# Mutating a minibinder against a Limnohabitans J domain-containing protein

The target is a J domain-containing protein from unclassified Limnohabitans.

Target sequence: MKNHYKSLGLLHDAEEVVIKAAYKALAQKYHPDRHLSNKVENTAKMAVLNEAYAVIGNPTLRKIYDDLRASLTAKKVSVESKPATVKSKEAQALITQLDKNSLDEIQVIDLFEKAFDCRIRIHHGWINTYSLIRDGATQPIDFETIKSELVAHLSKD

Starting minibinder: SDEEGDDEDDRRRFLRIMRDIRRFVRDGAENAEEAERYLRRNYGGNLPPPYLSILFDYARILLANR

Co-folded model of the target and the binder:
Amino acid sequence: MKNHYKSLGLLHDAEEVVIKAAYKALAQKYHPDRHLSNKVENTAKMAVLNEAYAVIGNPTLRKIYDDLRASLTAKKVSVESKPATVKSKEAQALITQLDKNSLDEIQVIDLFEKAFDCRIRIHHGWINTYSLIRDGATQPIDFETIKSELVAHLSKD
Amino acid sequence: SDEEGDDEDDRRRFLRIMRDIRRFVRDGAENAEEAERYLRRNYGGNLPPPYLSILFDYARILLANR
């Protein structure tokens, strides 16, 4: 995923006014008409700046972008499984339901919380994001990881 | 309000497109260029370019992780 904050020399928590100011300053610096000897290089840099600002300079698109980044980063979390607590027939039925997407989000999360002795916090937004809470620690997790770890846990029987 | 209703409609539409590209990538997209062409063909006339750019990045990550 492209890091639009890095493209503007910013951290992800930059204020909107700072994003705008950074874009204006960099756009002035790399404007093709100002540096004829570097026109091709500066045109490429301007394209990168314009792409970044088109996303993070718009509050709505910024929120979507931030939610997407959080979701994709969270999927790399490794979760240790607990001993299986369900019988093989019940486990296979649940795996089938998960594979068919027959369970809603809350049902999947409830099963995961019980299987891994944890809590999942849902952060509602344009794209929902999730936090795993276990042993007093909080870490991001994505929904696909919640599902895949639950299926792996159920398959151990 | 009407503004809140319009934002929720746009959100629901965006989420549907995300599900569609997930399915397309899962079911046989060979590379990022094919996925981007699919998105342009099916949604390019109806989405502003910055929204399409986010979906392109999403598709590329789906392909890398499958």

All structures and outcomes here are computed, not measured in experiments.

## R11N, D57T and I61P

The starting binder has no reliable pose, so Arg11 (first helix), Asp57 and Ile61 (third helix) have no known partners. Are R11N, D57T and I61P together a gain-of-affinity change?

Prediction: No, modelled affinity falls. The pose remains uncertain, so contacts cannot explain why, though proline may disturb the third helix.

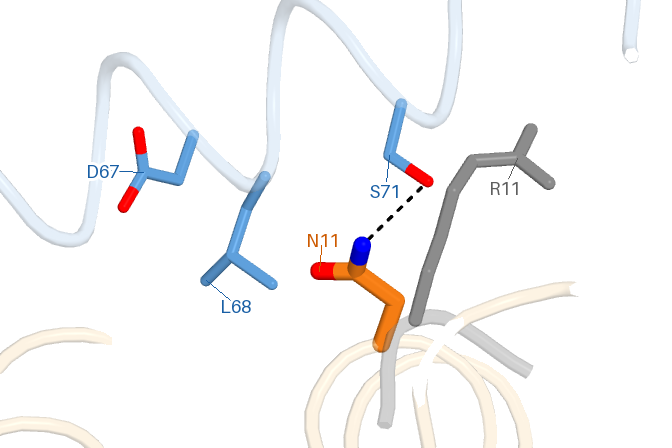
R11N near target Asp67, Leu68 and Ser71, with the old binder overlaid on the new pose; old side chains are gray, new ones orange and target residues blue. In every panel, a dashed line is a polar contact in that particular model; the description keeps to bonds found in a majority of the models.

## R22A, Y51L and N65K

Arg22 in the binder's first helix and Tyr51 and Asn65 in its third also lack defined contacts. Would R22A, Y51L and N65K compromise its hold?

Prediction: Unlikely; the hold probably stays about the same. No dependable pose emerges, and the starting design is kept.

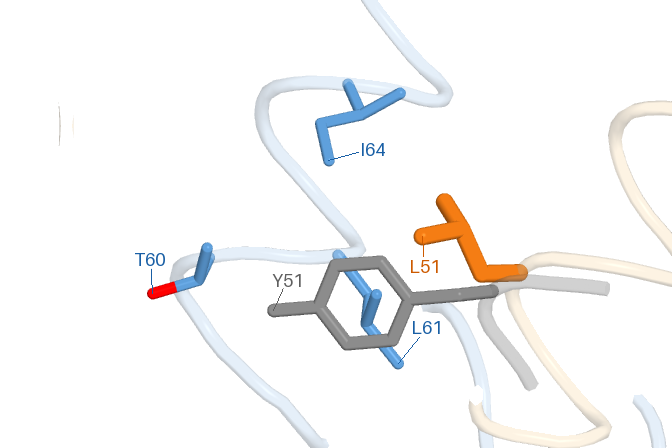
Y51L with target Thr60, Leu61 and Ile64.

## D57L and I61V

Binder Asp57 and Ile61, still without defined partners, lie one helical turn apart. Are D57L and I61V harmful or helpful to the complex?

Prediction: Helpful, and a credible pose appears. Leu57 rests against target Met1, Tyr65 and Leu68, while Val61 meets Leu68, Ser71 and Leu72. This largely hydrophobic surface plausibly suits leucine better than charged aspartate, although neither mutation is tested alone. Both carry forward.

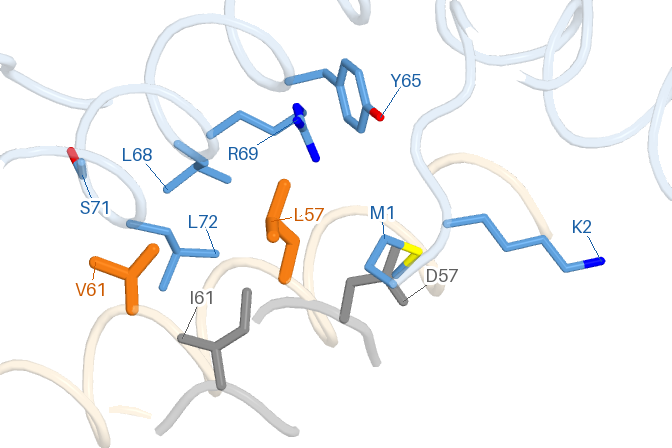
D57L and I61V with target Met1, Tyr65, Leu68, Ser71 and Leu72.

## R11L, Y51R and Y58T

In the best design so far, Arg11 touches target Trp126, Tyr51 touches Leu61 and Tyr58 touches Leu68. How do R11L, Y51R and Y58T affect the bound state?

Prediction: It is strongly destabilised, with no trustworthy pose left. Removing two aromatic rings from the target's leucines may be costly, but the three effects cannot be separated.

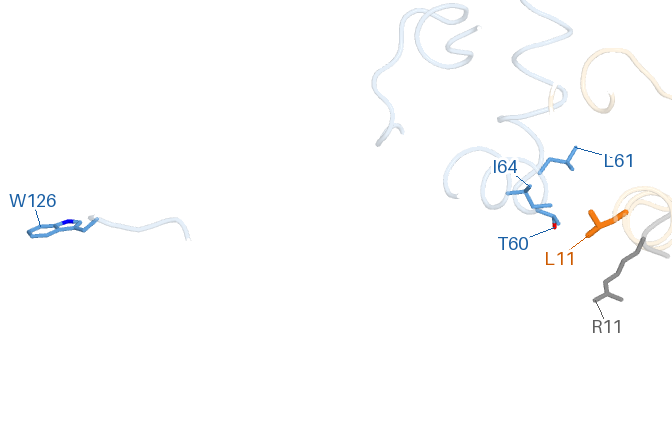
R11L with target Thr60, Leu61, Ile64 and Trp126.

## R11E and R16A

Binder Arg11 lies against target Trp126, while Arg16, on the same helix, has no lasting contact. How should the R11E, R16A variant rank against the best design so far?

Prediction: Below it. Glu11 only grazes Trp126, and Ala16 stays clear of the target. Arginine's long, positive side chain may suit the tryptophan ring better than glutamate does, though R16A could contribute.

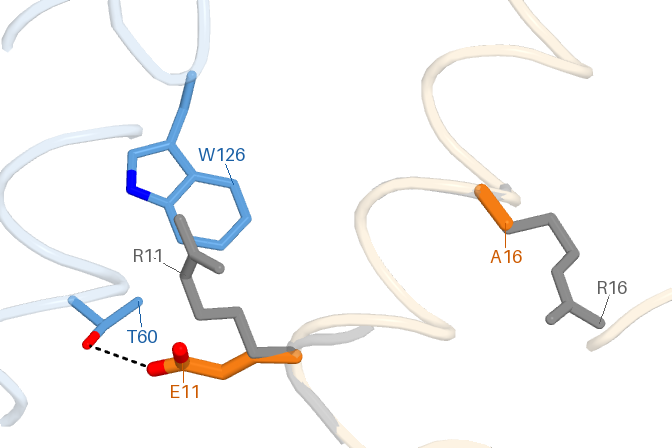
R11E and R16A with target Thr60 and Trp126, the old binder overlaid on the new pose.

## P50A, S53F and L63I

On the binder's third helix, Pro50 touches target Ala54, Ser53 brushes Met1 and Val55, and Leu63 has no steady partner. Do P50A, S53F and L63I bring a gain of affinity?

Prediction: Yes, computed affinity improves. Phe53 nestles against target His4, Val55 and Tyr65, Ala50 keeps the Ala54 contact, and Ile63 stays off the interface. Binder Asn65 also gains a hydrogen bond to target Ser71. The ring probably fills space that serine leaves empty, but the gain belongs to the trio, and all three are kept.

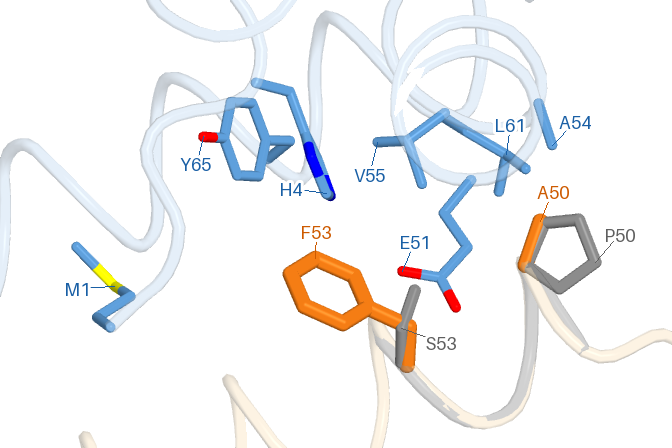
S53F and P50A with target His4, Ala54, Val55 and Tyr65.

## R11Y, F53Y and I54V

Binder Arg11 contacts target Trp126, Phe53 contacts His4, Val55 and Tyr65, and third-helix Ile54 contacts Ile64 and Tyr65. Would R11Y, F53Y and I54V compromise the hold?

Prediction: Yes, probably severely. Tyr11 adds target Thr60, but Tyr53 loses Val55, and Val54 trades Tyr65 for Leu61. Other contacts shift too, with binder Phe14 moving from target Trp126 to Ile64. Poorer packing around positions 53 and 54 may outweigh the additions.

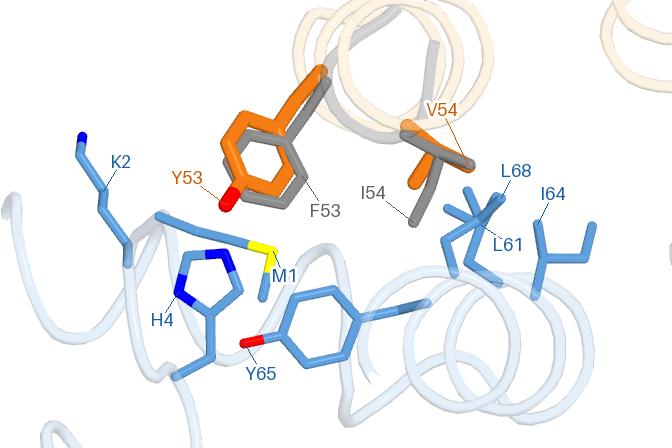
F53Y and I54V with target His4, Leu61, Ile64 and Tyr65.

## R60A

Arg60, on the binder's third helix, leans on target Met1. Is R60A harmful or helpful?

Prediction: Harmful. Ala60 makes only glancing contact with Met1 and Leu72, suggesting that a methyl group is too short to replace arginine's chain against the methionine.

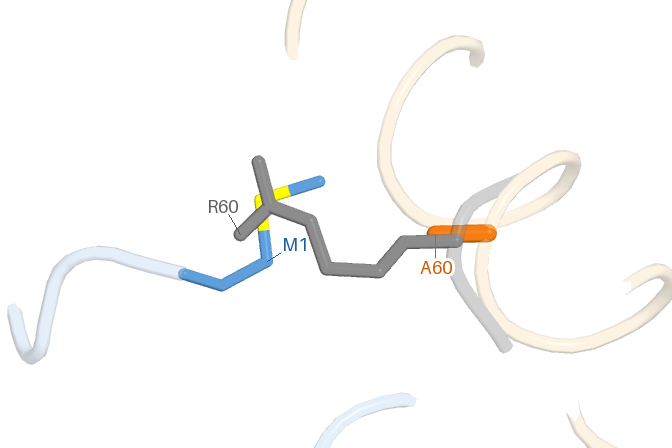
R60A with target Met1.

## A50D

Binder Ala50 sits against target Ala54. How would you characterise the impact of A50D on the bound state?

Prediction: It is greatly destabilised, and the pose becomes uncertain. Both proline and alanine fit here, so this nonpolar spot likely resists burying a charged carboxylate.

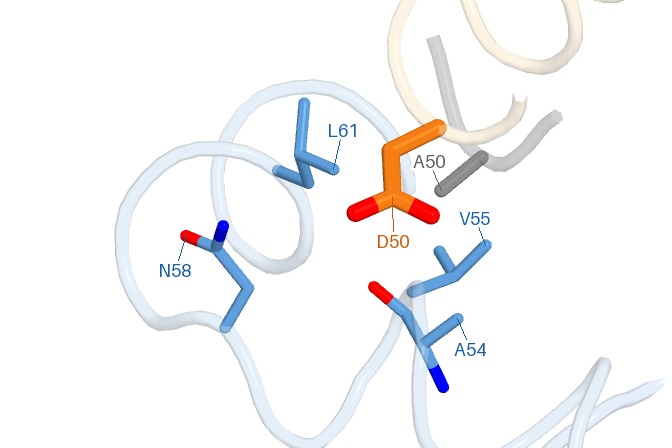
A50D with target Ala54, Val55, Asn58 and Leu61, the variant overlaid on the earlier design's pose.

## I54L

Binder Ile54 touches target Ile64 and Tyr65. Where should the I54L variant rank against the best design so far?

Prediction: Above it. Leu54 keeps both partners and adds Leu61. Binder Phe53 picks up target Met1, although Asn65 loses its hydrogen bond to Ser71. Leucine has the same atoms but branches farther from the backbone, which probably fits this hydrophobic patch better. I54L is carried forward.

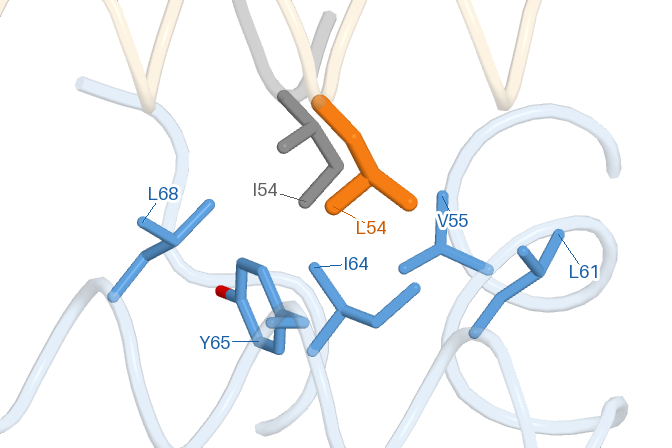
I54L with target Leu61, Ile64 and Tyr65.

## R11K, L15A and R66E

Binder Arg11 rests on target Trp126, Leu15 skims it, and Arg66, at the chain's end, has no steady contact. Are R11K, L15A and R66E a gain-of-affinity combination?

Prediction: No, expected affinity drops. Lys11 still meets Trp126, but neither Ala15 nor Glu66 engages the target. Thinner coverage of the tryptophan could matter, though these small contact changes leave the cause unclear.

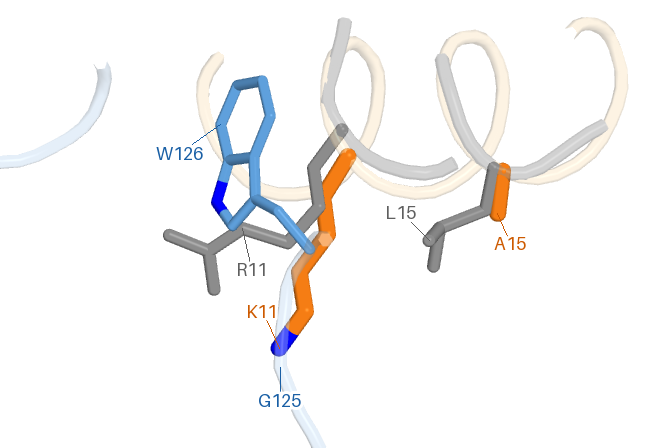
R11K and L15A with target Gly125 and Trp126, the old binder overlaid on the new pose.

## L54M and R60Q

Binder Leu54 contacts target Leu61, Ile64 and Tyr65, and Arg60 contacts Met1. Would L54M and R60Q loosen the hold?

Prediction: Yes, probably by a wide margin, and no reliable pose remains. Flexible methionine may fill the patch less snugly, and shorter glutamine may cover Met1 poorly. Either or both could be responsible.

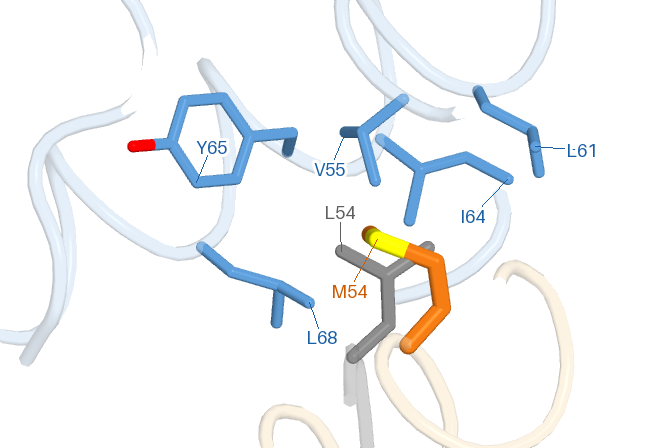
L54M with target Leu61, Ile64 and Tyr65.

## L54H and L57F

One turn from binder Leu54 and its hydrophobic patch, Leu57 touches target Met1, Tyr65 and Leu68. Are L54H and L57F harmful or helpful?

Prediction: Very harmful, leaving no convincing pose. Polar histidine is a plausible mismatch for target Leu61 and Ile64, though the bulkier Phe57 may share the blame.

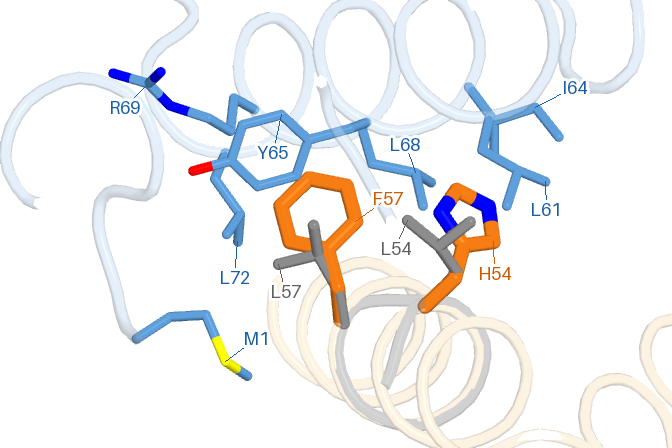
L54H and L57F with target Met1, Leu61, Ile64, Tyr65 and Leu68, the variant overlaid on the earlier design's pose.

## L54V

Binder Leu54 spans target Leu61, Ile64 and Tyr65. What does L54V alone do to the bound state?

Prediction: It destabilises it sharply. Val54 retains Leu61 and Ile64 but misses Tyr65, and binder Phe53 and Arg60 both lose target Met1. Valine is apparently too short, so being hydrophobic is not enough here.

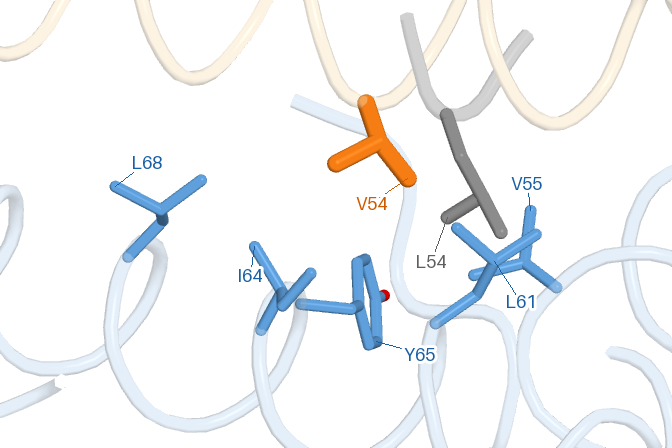
L54V with target Leu61, Ile64 and Tyr65.

## F53I

Binder Phe53 lies against target Met1, His4 and Tyr65. How should the F53I variant rank against the best design so far?

Prediction: Far below it. Ile53 loses all three partners and touches Glu51 and Val55 instead. A branched aliphatic side chain seems unable to match the ring's reach and flat surface.

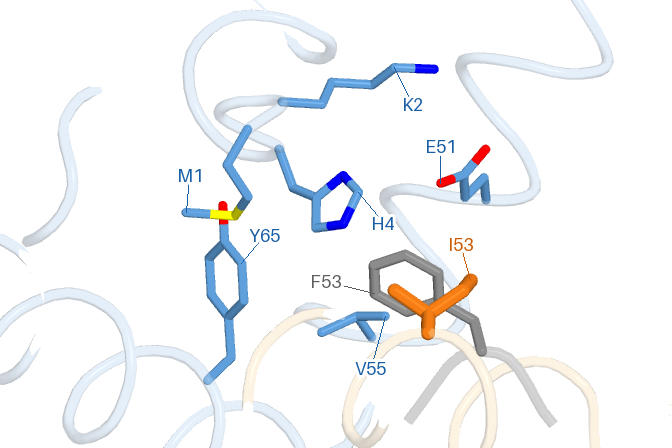
F53I with target Met1, His4, Glu51, Val55 and Tyr65.

## Y51R, L54V and L57F

Binder Tyr51 touches target Leu61; Leu54 touches Leu61, Ile64 and Tyr65; and Leu57 touches Met1, Tyr65 and Leu68. Do Y51R, L54V and L57F raise affinity?

Prediction: No, modelled affinity declines. Arg51 turns to target Trp126, Val54 swaps Tyr65 for Val55, and Phe57 adds Arg69. Binder Asp7 gains a hydrogen bond to Trp126, but Phe53 leaves its three partners for Glu51. The decline is milder than with L54V alone, so the other mutations may partly compensate. Since Arg51 and Phe57 appear in a defined pose here, neither necessarily abolishes one.

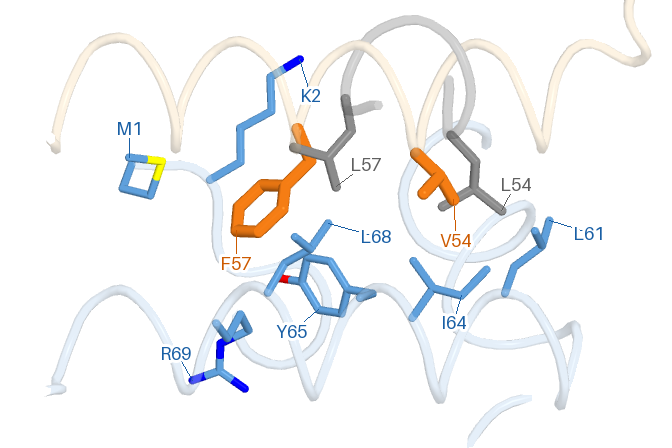
L57F and L54V with target Met1, Leu61, Ile64, Tyr65, Leu68 and Arg69.

## What this target wants from a binder

The best design overall is the I54L variant, which also carries P50A, S53F, D57L, I61V and L63I. It has a well-defined modelled interface and is predicted to bind far better than the start.

Final minibinder: SDEEGDDEDDRRRFLRIMRDIRRFVRDGAENAEEAERYLRRNYGGNLPPAYLFLLFLYARVLIANR

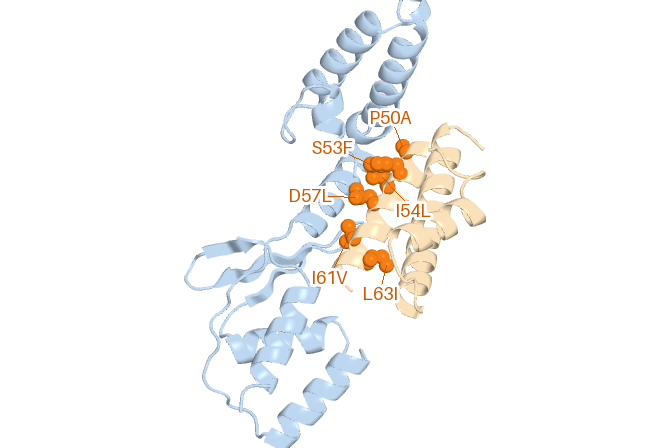
The final complex, with the target pale blue, the binder pale orange and side chains that differ from the start as orange spheres.

The predictions favor a mostly hydrophobic face on the binder's third helix. At its centre are phenylalanine at 53, against target Met1, His4 and Tyr65, and leucine at 54, against Leu61, Ile64 and Tyr65. Leu57 and Val61, introduced as a pair, extend it across target Leu68 to Leu72. Binder position 50 suits a compact, uncharged residue, and position 60 a long side chain such as arginine that reaches target Met1.

Around that core, the favored design keeps Tyr51 and Tyr58 on target Leu61 and Leu68, Arg11 and Phe14 on Trp126, and Asn65 against Glu144, though their individual contributions are untested.

The clearest things to avoid, each predicted to be costly on its own, are aspartate at 50, isoleucine at 53, valine at 54 and alanine at 60. New contacts at the edges tend not to repay lost packing at 53 and 54.